Interviewer: The target is nucleoside 2-deoxyribosyltransferase.

Target sequence: MKIFIAGSMSFALEIIKTRKDLEDMGFEADYAPDTHDCFEKPHLKLNEDMDHCERTDIMKSCMDIQENCDAILLLNHPKDGTHGYIGSHSLIELGLAYYLKQKIFLLYPPPPKETARYWVEVMHMKPIILNGDISKIKERLKV

Starting binder: GLNITEEEIAQMTLDELQDEPHDQIMKLYDELSDEIAANSGKLTKEEKVAMYLKFWADSNKEVDEKVAELFKHLEQQ

Predicted complex (target, then binder):
């Protein structure tokens, strides 16, 4: 069972730590190929740099990694005053997970319906909301 | 709360149990959202967020309890 870890590169440290936590639970886990670079070089904002994204073909690379997973875990930590933050890249990854019939986990609830234009689409995908407790994944992925 | 009986749970897979309450939860969410909108002038942004977070915590606790009932049934087989 392999889990794709998604989230803003603002949470690159949390993504890297979560990989270890999932591996300790017995899962394989992957994330975007440039996550370590974004963590080590945050002043460069590599995930927002068009030249960097084009040179590394980040969209194709992320999708290739995600396609080989069985589930997605979106680390929607608070960001910029928004609880349950979901960025545009994360929305694309959720849509791909839904199309691939992957299990969809949100670490936290999404922002309120009145503040998030994507709320209906995200909730239509029937995500499992963990309320901060990734240990629930083990029971929710039992066959 | 969720309207799923012990007899219904006994006939479900885990995936079905995760999907079954979705429409019920969305209906309850819309009721909460309407209540928050009706009281919007009395509530701060932080209070509204706390009400939504409590809703999700309560909903997930109830789903967790139903999942535990499913596994208890499976152990008895």
């Amino acid at each position: 069972m392999k889990i794709f870890i998604a989230g803003s590169m603002s949470f690159a440290l949390e993504i890297i730590k979560t990989r270890k936590d999932l591996e300790d639970m017995g899962f394989e886990a992957d994330y975007a190929p440039d996550t370590h670079d974004c963590f080590e070089k945050p002043h460069l904002k590599l995930n927002e740099d068009m030249d960097h994204c084009e040179r590394t073909d980040i969209m194709k690379s992320c999708m290739d990694i995600q396609e080989n997973c069985d589930a997605i875990l979106l680390l929607n930590h608070p960001k910029d005053g928004t609880h349950g933050y979901i960025g545009s890249h994360s929305l694309i990854e959720l849509g791909l997970a839904y199309y691939l019939k992957q299990k969809i986990f949100l670490l936290y609830p999404p922002p309120p319906k009145e503040t998030a234009r994507y709320w209906v689409e995200v909730m239509h995908m029937k995500p499992i909301i963990l309320n901060g407790d990734i240990s629930k994944i083990k029971e929710r992925l039992k066959v | 709360g969720l309207n799923i009986t012990e007899e219904e749970i006994a006939q479900m897979t885990l995936d079905e149990l995760q999907d079954e309450p979705h429409d019920q939860i969305m209906k309850l969410y819309d009721e909460l959202s309407d209540e928050i909108a009706a009281n919007s002038g009395k509530l701060t942004k932080e209070e509204k967020v706390a009400m939504y977070l409590k809703f999700w915590a309560d909903s997930n606790k109830e789903v967790d309890e139903k999942v535990a009932e499913l596994f208890k049934h499976l152990e008895q087989q």

Designer: All structures and outcomes here are computed, and only experiments could confirm them.

Interviewer: What do A57→E and D64→S do to the binder?

Designer: They are expected to hurt badly, and no reliable complex emerges. In helix 2, A57 only grazes the target's N131, but D64 forms salt bridges with its K136 and R140. Neutral serine cannot pair charges that way, which may explain the loss.

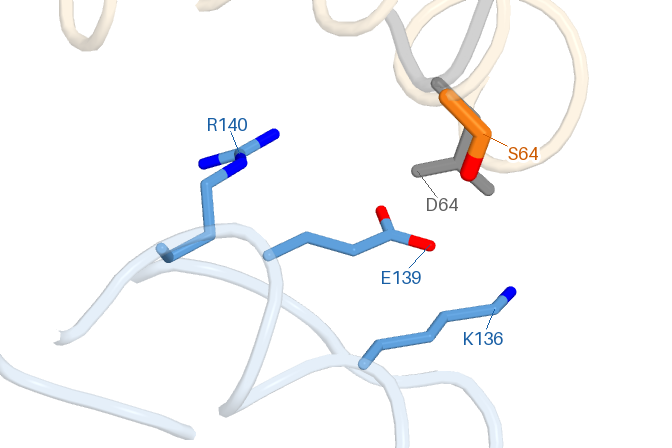
D64→S near K136, E139 and R140, with the old side chain gray, the new one orange and target residues blue. In every panel, a dashed line is a polar contact in that particular model; some don't hold up in repeat predictions, and the text doesn't count them.

Interviewer: What about D15→R with F71→Q?

Designer: This mutant ranks far lower. Arginine in helix 1 gives up D15's salt bridge to the target's K103 and is probably unwelcome near that positive charge. Q71, in helix 2, still lies against target K142, but the binder's L14 and Q18 lose hold of target R140.

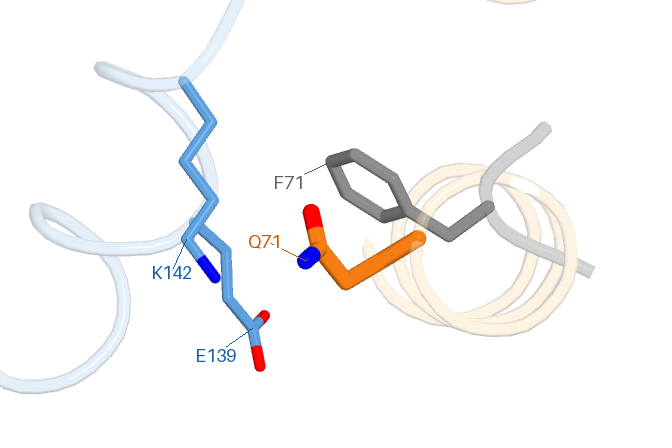
F71→Q beside the target's E139 and K142.

Interviewer: And M26→I with W56→R?

Designer: The pair is far inferior by the score, with no dependable placement. M26 normally rests on the target's W119 and M123, and W56 covers its P109, M123 and I129. That patch is hydrophobic, so replacing a broad ring with a charged chain is likely costly, though isoleucine may also fit poorly.

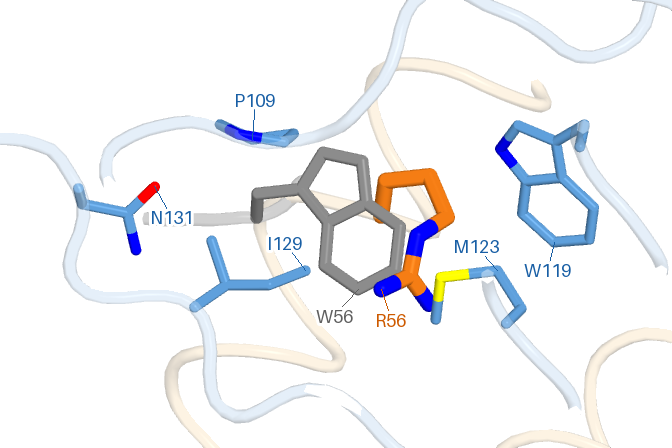
W56→R among the target's P109, W119, M123, I129 and N131.

Interviewer: How does Q18→N with D64→R fare?

Designer: It is expected to reduce affinity sharply, and the binding position becomes uncertain. Q18 hydrogen-bonds to the target's R140, which the shorter asparagine may not reach. Arginine at 64 would also face target K136 and R140 with a like charge.

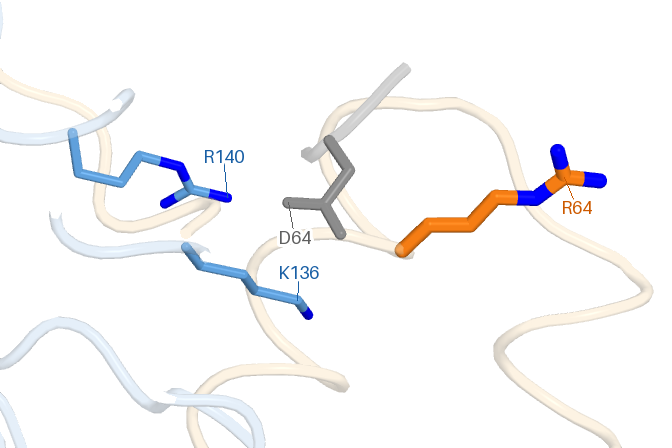
D64→R near target K136 and R140, with the mutant overlaid on the earlier pose.

Interviewer: Suppose we take Y29→Q and L53→A.

Designer: That ranks lower. Q29 still touches the target's W119 but loses tyrosine's packing and backbone hydrogen bond at target K113. Alanine falls short of target P109, where L53 sits. Both substitutions remove contact surface, so either could be responsible.

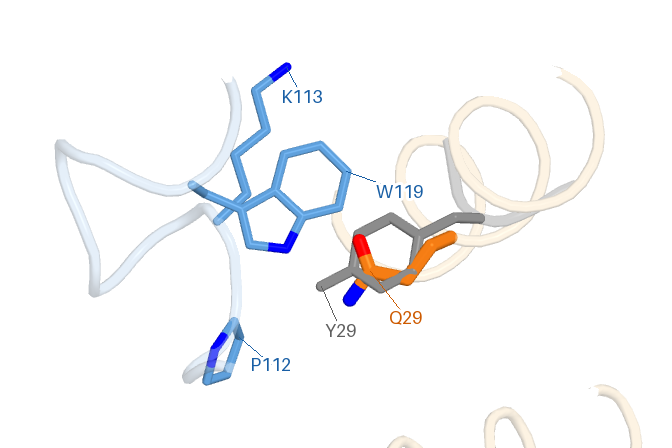
Y29→Q beside the target's P112, K113 and W119.

Interviewer: What happens with I36→R and L53→F?

Designer: They are expected to hurt greatly, leaving no trustworthy complex. I36 merely brushes the target's E114, while L53 fits against its P109. A rigid phenyl ring may crowd that spot, but I cannot separate its effect from the arginine's.

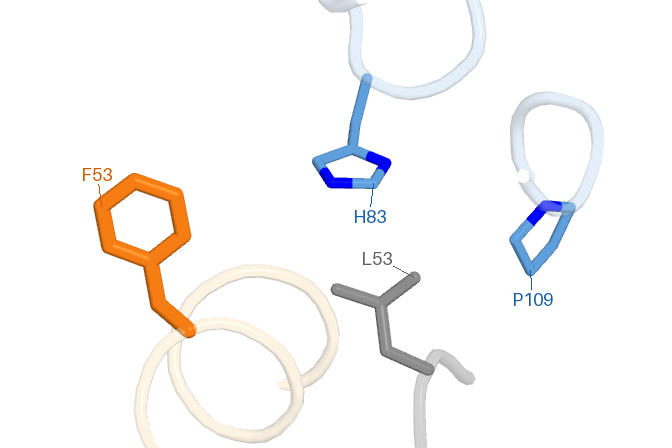
L53→F near target H83 and P109, with the mutant overlaid on the earlier pose.

Interviewer: How about Q18→R with N60→D?

Designer: By the score it is much inferior, and the binder finds no convincing position. Arginine at 18 would bring a positive charge up to the target's R140. N60 hydrogen-bonds to the backbone of target I129, and aspartate lacks its amide donor. Either could contribute.

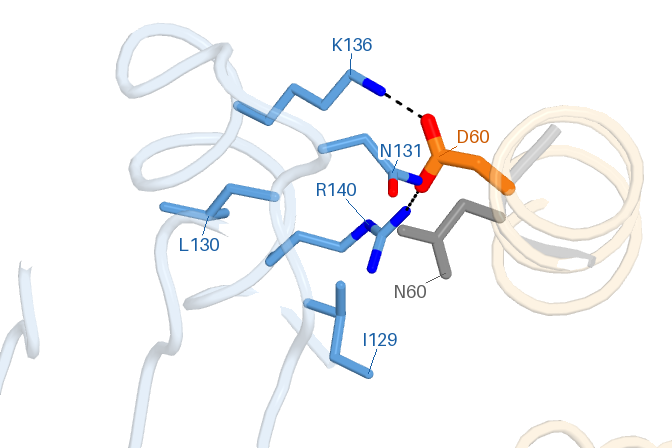
N60→D near the target's I129, N131, K136 and R140.

Interviewer: And V49→I with F71→H?

Designer: These are expected to enhance affinity, and the mutant becomes the working design. The larger isoleucine keeps the target's H83 and also reaches its P112. Histidine retains ring packing on target K142 and hydrogen-bonds to E139's side chain and backbone, which phenylalanine's ring cannot do. The binder's Q18 also gains a bond to the backbone of target R140. Both substitutions plausibly help.

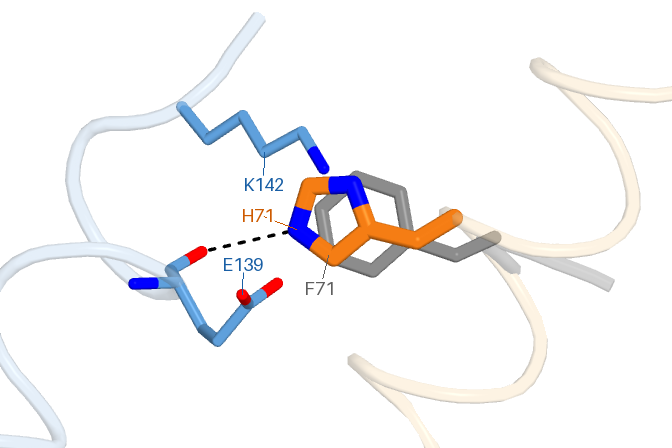
F71→H beside the target's E139 and K142.

Interviewer: What comes of adding K45→E and N60→Q?

Designer: The mutant ranks higher, so both stay in the working design. The contacts do not explain why. K45 hardly touches the target's G81, and E45 has no lasting partner. Q60 rests on target I129 but gives up asparagine's backbone hydrogen bond and its contact with target N131.

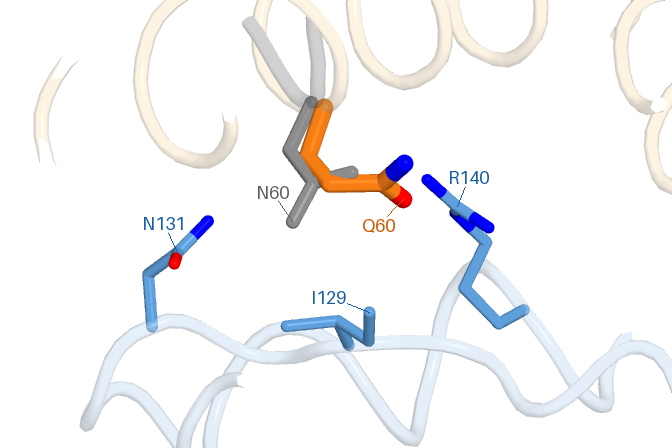
N60→Q near the target's I129, N131 and R140.

Interviewer: What about S33→A with H71→F?

Designer: That is expected to hurt considerably. Position 33 skims the target's E114 either way. Phenylalanine lies against target E139 and K142 but loses histidine's hydrogen bonds, which suggests they matter. However, the binder's Y29 and D30 also lose their polar links to target K113, so the damage may be shared.

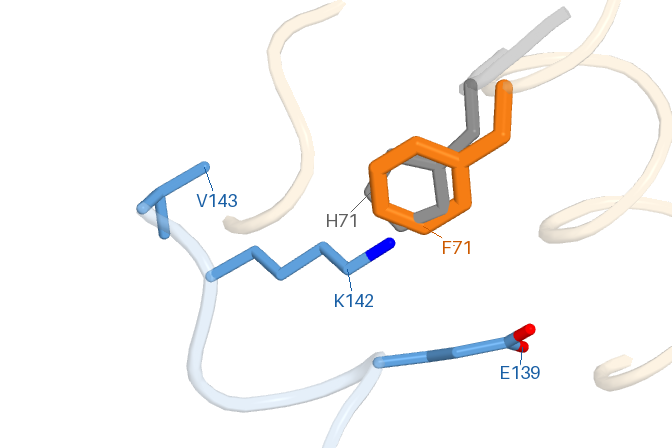
H71→F beside the target's E139, K142 and V143.

Interviewer: Where do Q18→F and V63→A land?

Designer: Far lower in the ranking. Phenylalanine cannot make Q18's hydrogen bond to the backbone of target R140 and scarcely meets that residue. Position 63 is marginal before and after, making the lost glutamine the likelier cause.

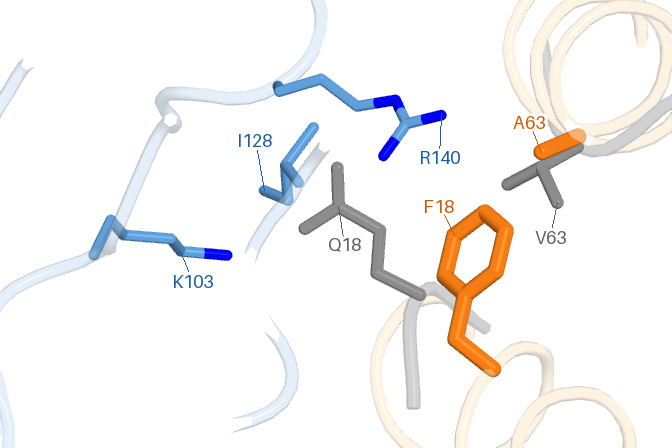
Q18→F and V63→A near the target's K103, I128 and R140.

Interviewer: And S33→P with Q60→R?

Designer: A large drop in affinity is predicted, with no credible bound arrangement. Although S33 contributes little contact, proline could disrupt helix 1. Arginine replaces Q60, which rests on the target's I129, and may be repelled by its nearby R140.

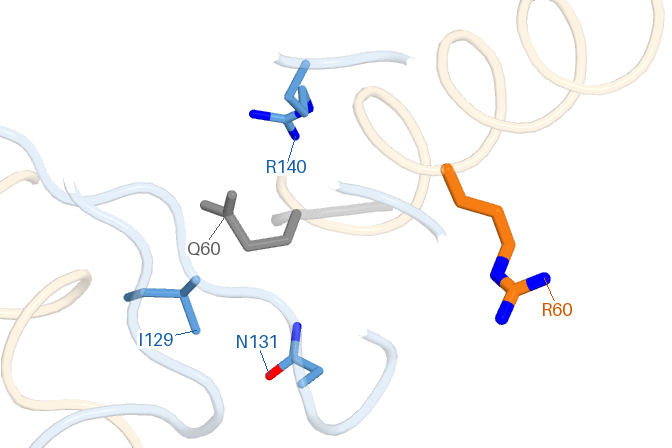
Q60→R near target I129, N131 and R140, with the mutant overlaid on the earlier pose.

Interviewer: How do L14→M and V63→I compare?

Designer: They are inferior by the score. L14 nestles against the target's R140, L141 and K142, while methionine keeps only R140. Isoleucine at 63 adds no real contact. Leucine's branched shape seems to fit this end of the target better.

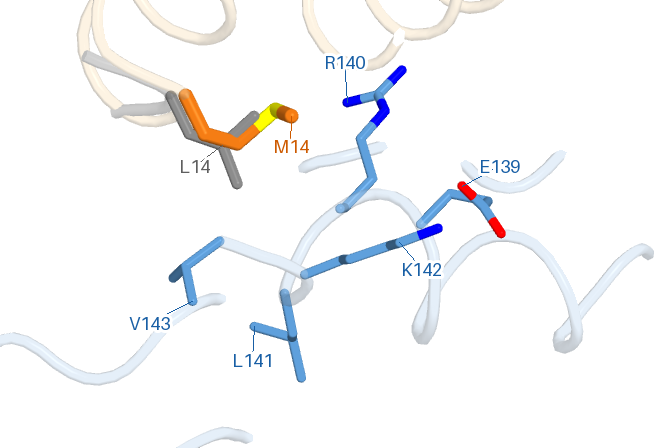
L14→M beside target residues E139 through V143.

Interviewer: What about L14→R with V63→A?

Designer: This one ranks much lower. Arginine leaves leucine's partners for the target's V143, perhaps avoiding the positive R140 and K142. A63 has no stable contact, and the binder's Q18 stops packing against target R140.

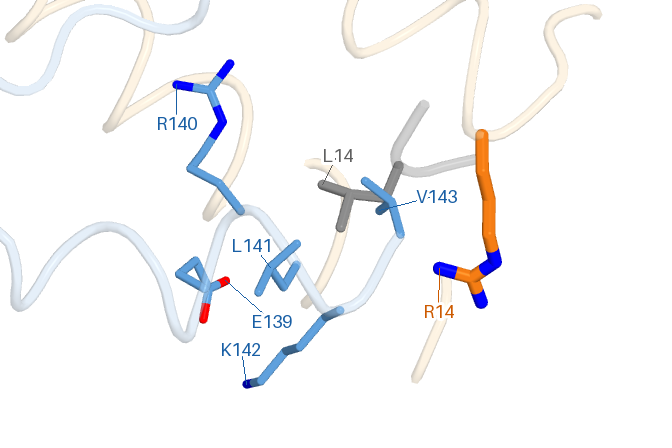
L14→R beside target residues E139 through V143.

Interviewer: What do L28→Q and Q60→E do?

Designer: They are expected to help, and both enter the working design. Position 28 stays clear of the target. E60 keeps the contact with target I129 and adds a salt bridge to R140, the likely source of the gain. The earlier mutant containing D60 fares poorly, perhaps because aspartate is shorter or because Q18→R accompanies it. The binder's A10 and Q11 now also engage the target's tail, at L141 and V143.

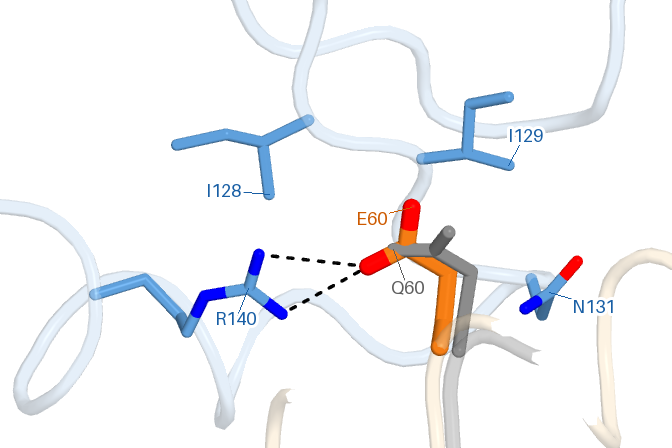
Q60→E near the target's I128, I129, N131 and R140.

Interviewer: And D64→F with V67→I?

Designer: The pair is expected to reduce affinity heavily. Phenylalanine touches the target's E139, R140 and V143 but forfeits the salt bridges to K136 and R140. Position 67 moves from target E139 and R140 to V143, the binder shifts, and its A10 and Q11 release the tail. New packing apparently cannot replace the charge pairing.

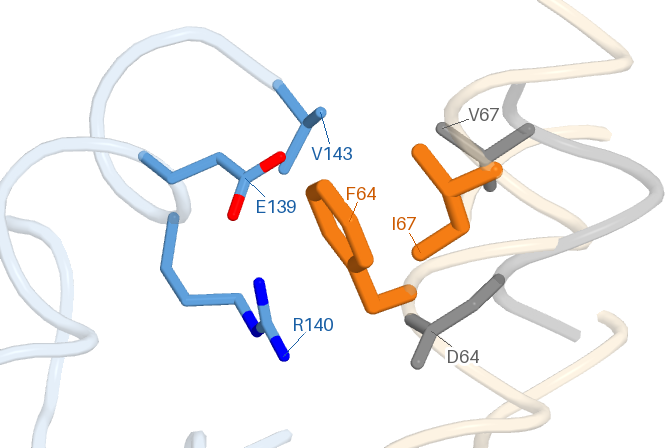
D64→F and V67→I near target E139, R140 and V143, with the old binder overlaid on the new pose.

Interviewer: How does E7→I with Q18→Y turn out?

Designer: It is far inferior by the score. E7 only brushes the target's K142 and V143, and isoleucine makes no lasting contact. Tyrosine leans on target R140 without glutamine's hydrogen bonds, and the tail contacts of the binder's A10 and Q11 vanish. Glutamine's length and amide seem hard to replace here.

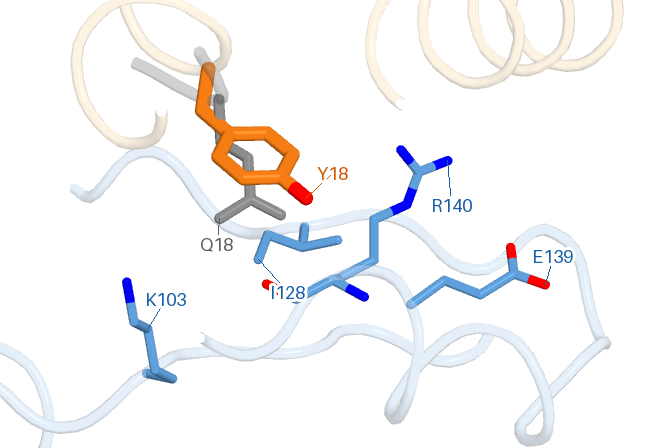
Q18→Y near the target's K103, I128, E139 and R140.

Interviewer: Which design is best overall?

Designer: The one carrying L28→Q, K45→E, V49→I, N60→E and F71→H. It ranks far higher than the start, with a confidently predicted interface.

Final sequence: GLNITEEEIAQMTLDELQDEPHDQIMKQYDELSDEIAANSGKLTEEEKIAMYLKFWADSEKEVDEKVAELHKHLEQQ

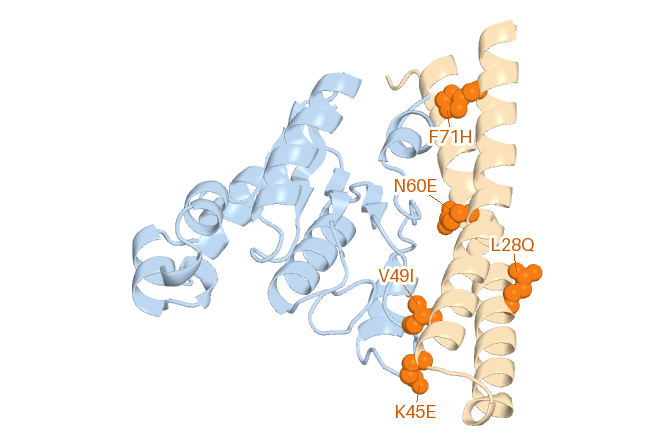
The final complex, with the target pale blue, the binder pale orange and the changed side chains as orange spheres.

Interviewer: What does this target want from a binder?

Designer: The predictions favor a hydrophobic center, with the binder's M26, Y29, L53 and W56 covering the target's P109, W119, M123 and I129. Isoleucine at 49 extends that packing to target H83 and P112, and leucine at 14 fits the tail.

Around the center, they favor acids facing positive target residues: D15 to K103, D30 to K113, E60 to R140, and D64 to K136 and R140. Glutamine at 18 and histidine at 71 supply hydrogen bonds to target R140 and E139, respectively.

They disfavor arginine near those positive residues, aromatic rings at 18 or 64, shrinking or enlarging L53, and proline within helix 1. Since the substitutions come in pairs, each single-position preference remains an inference.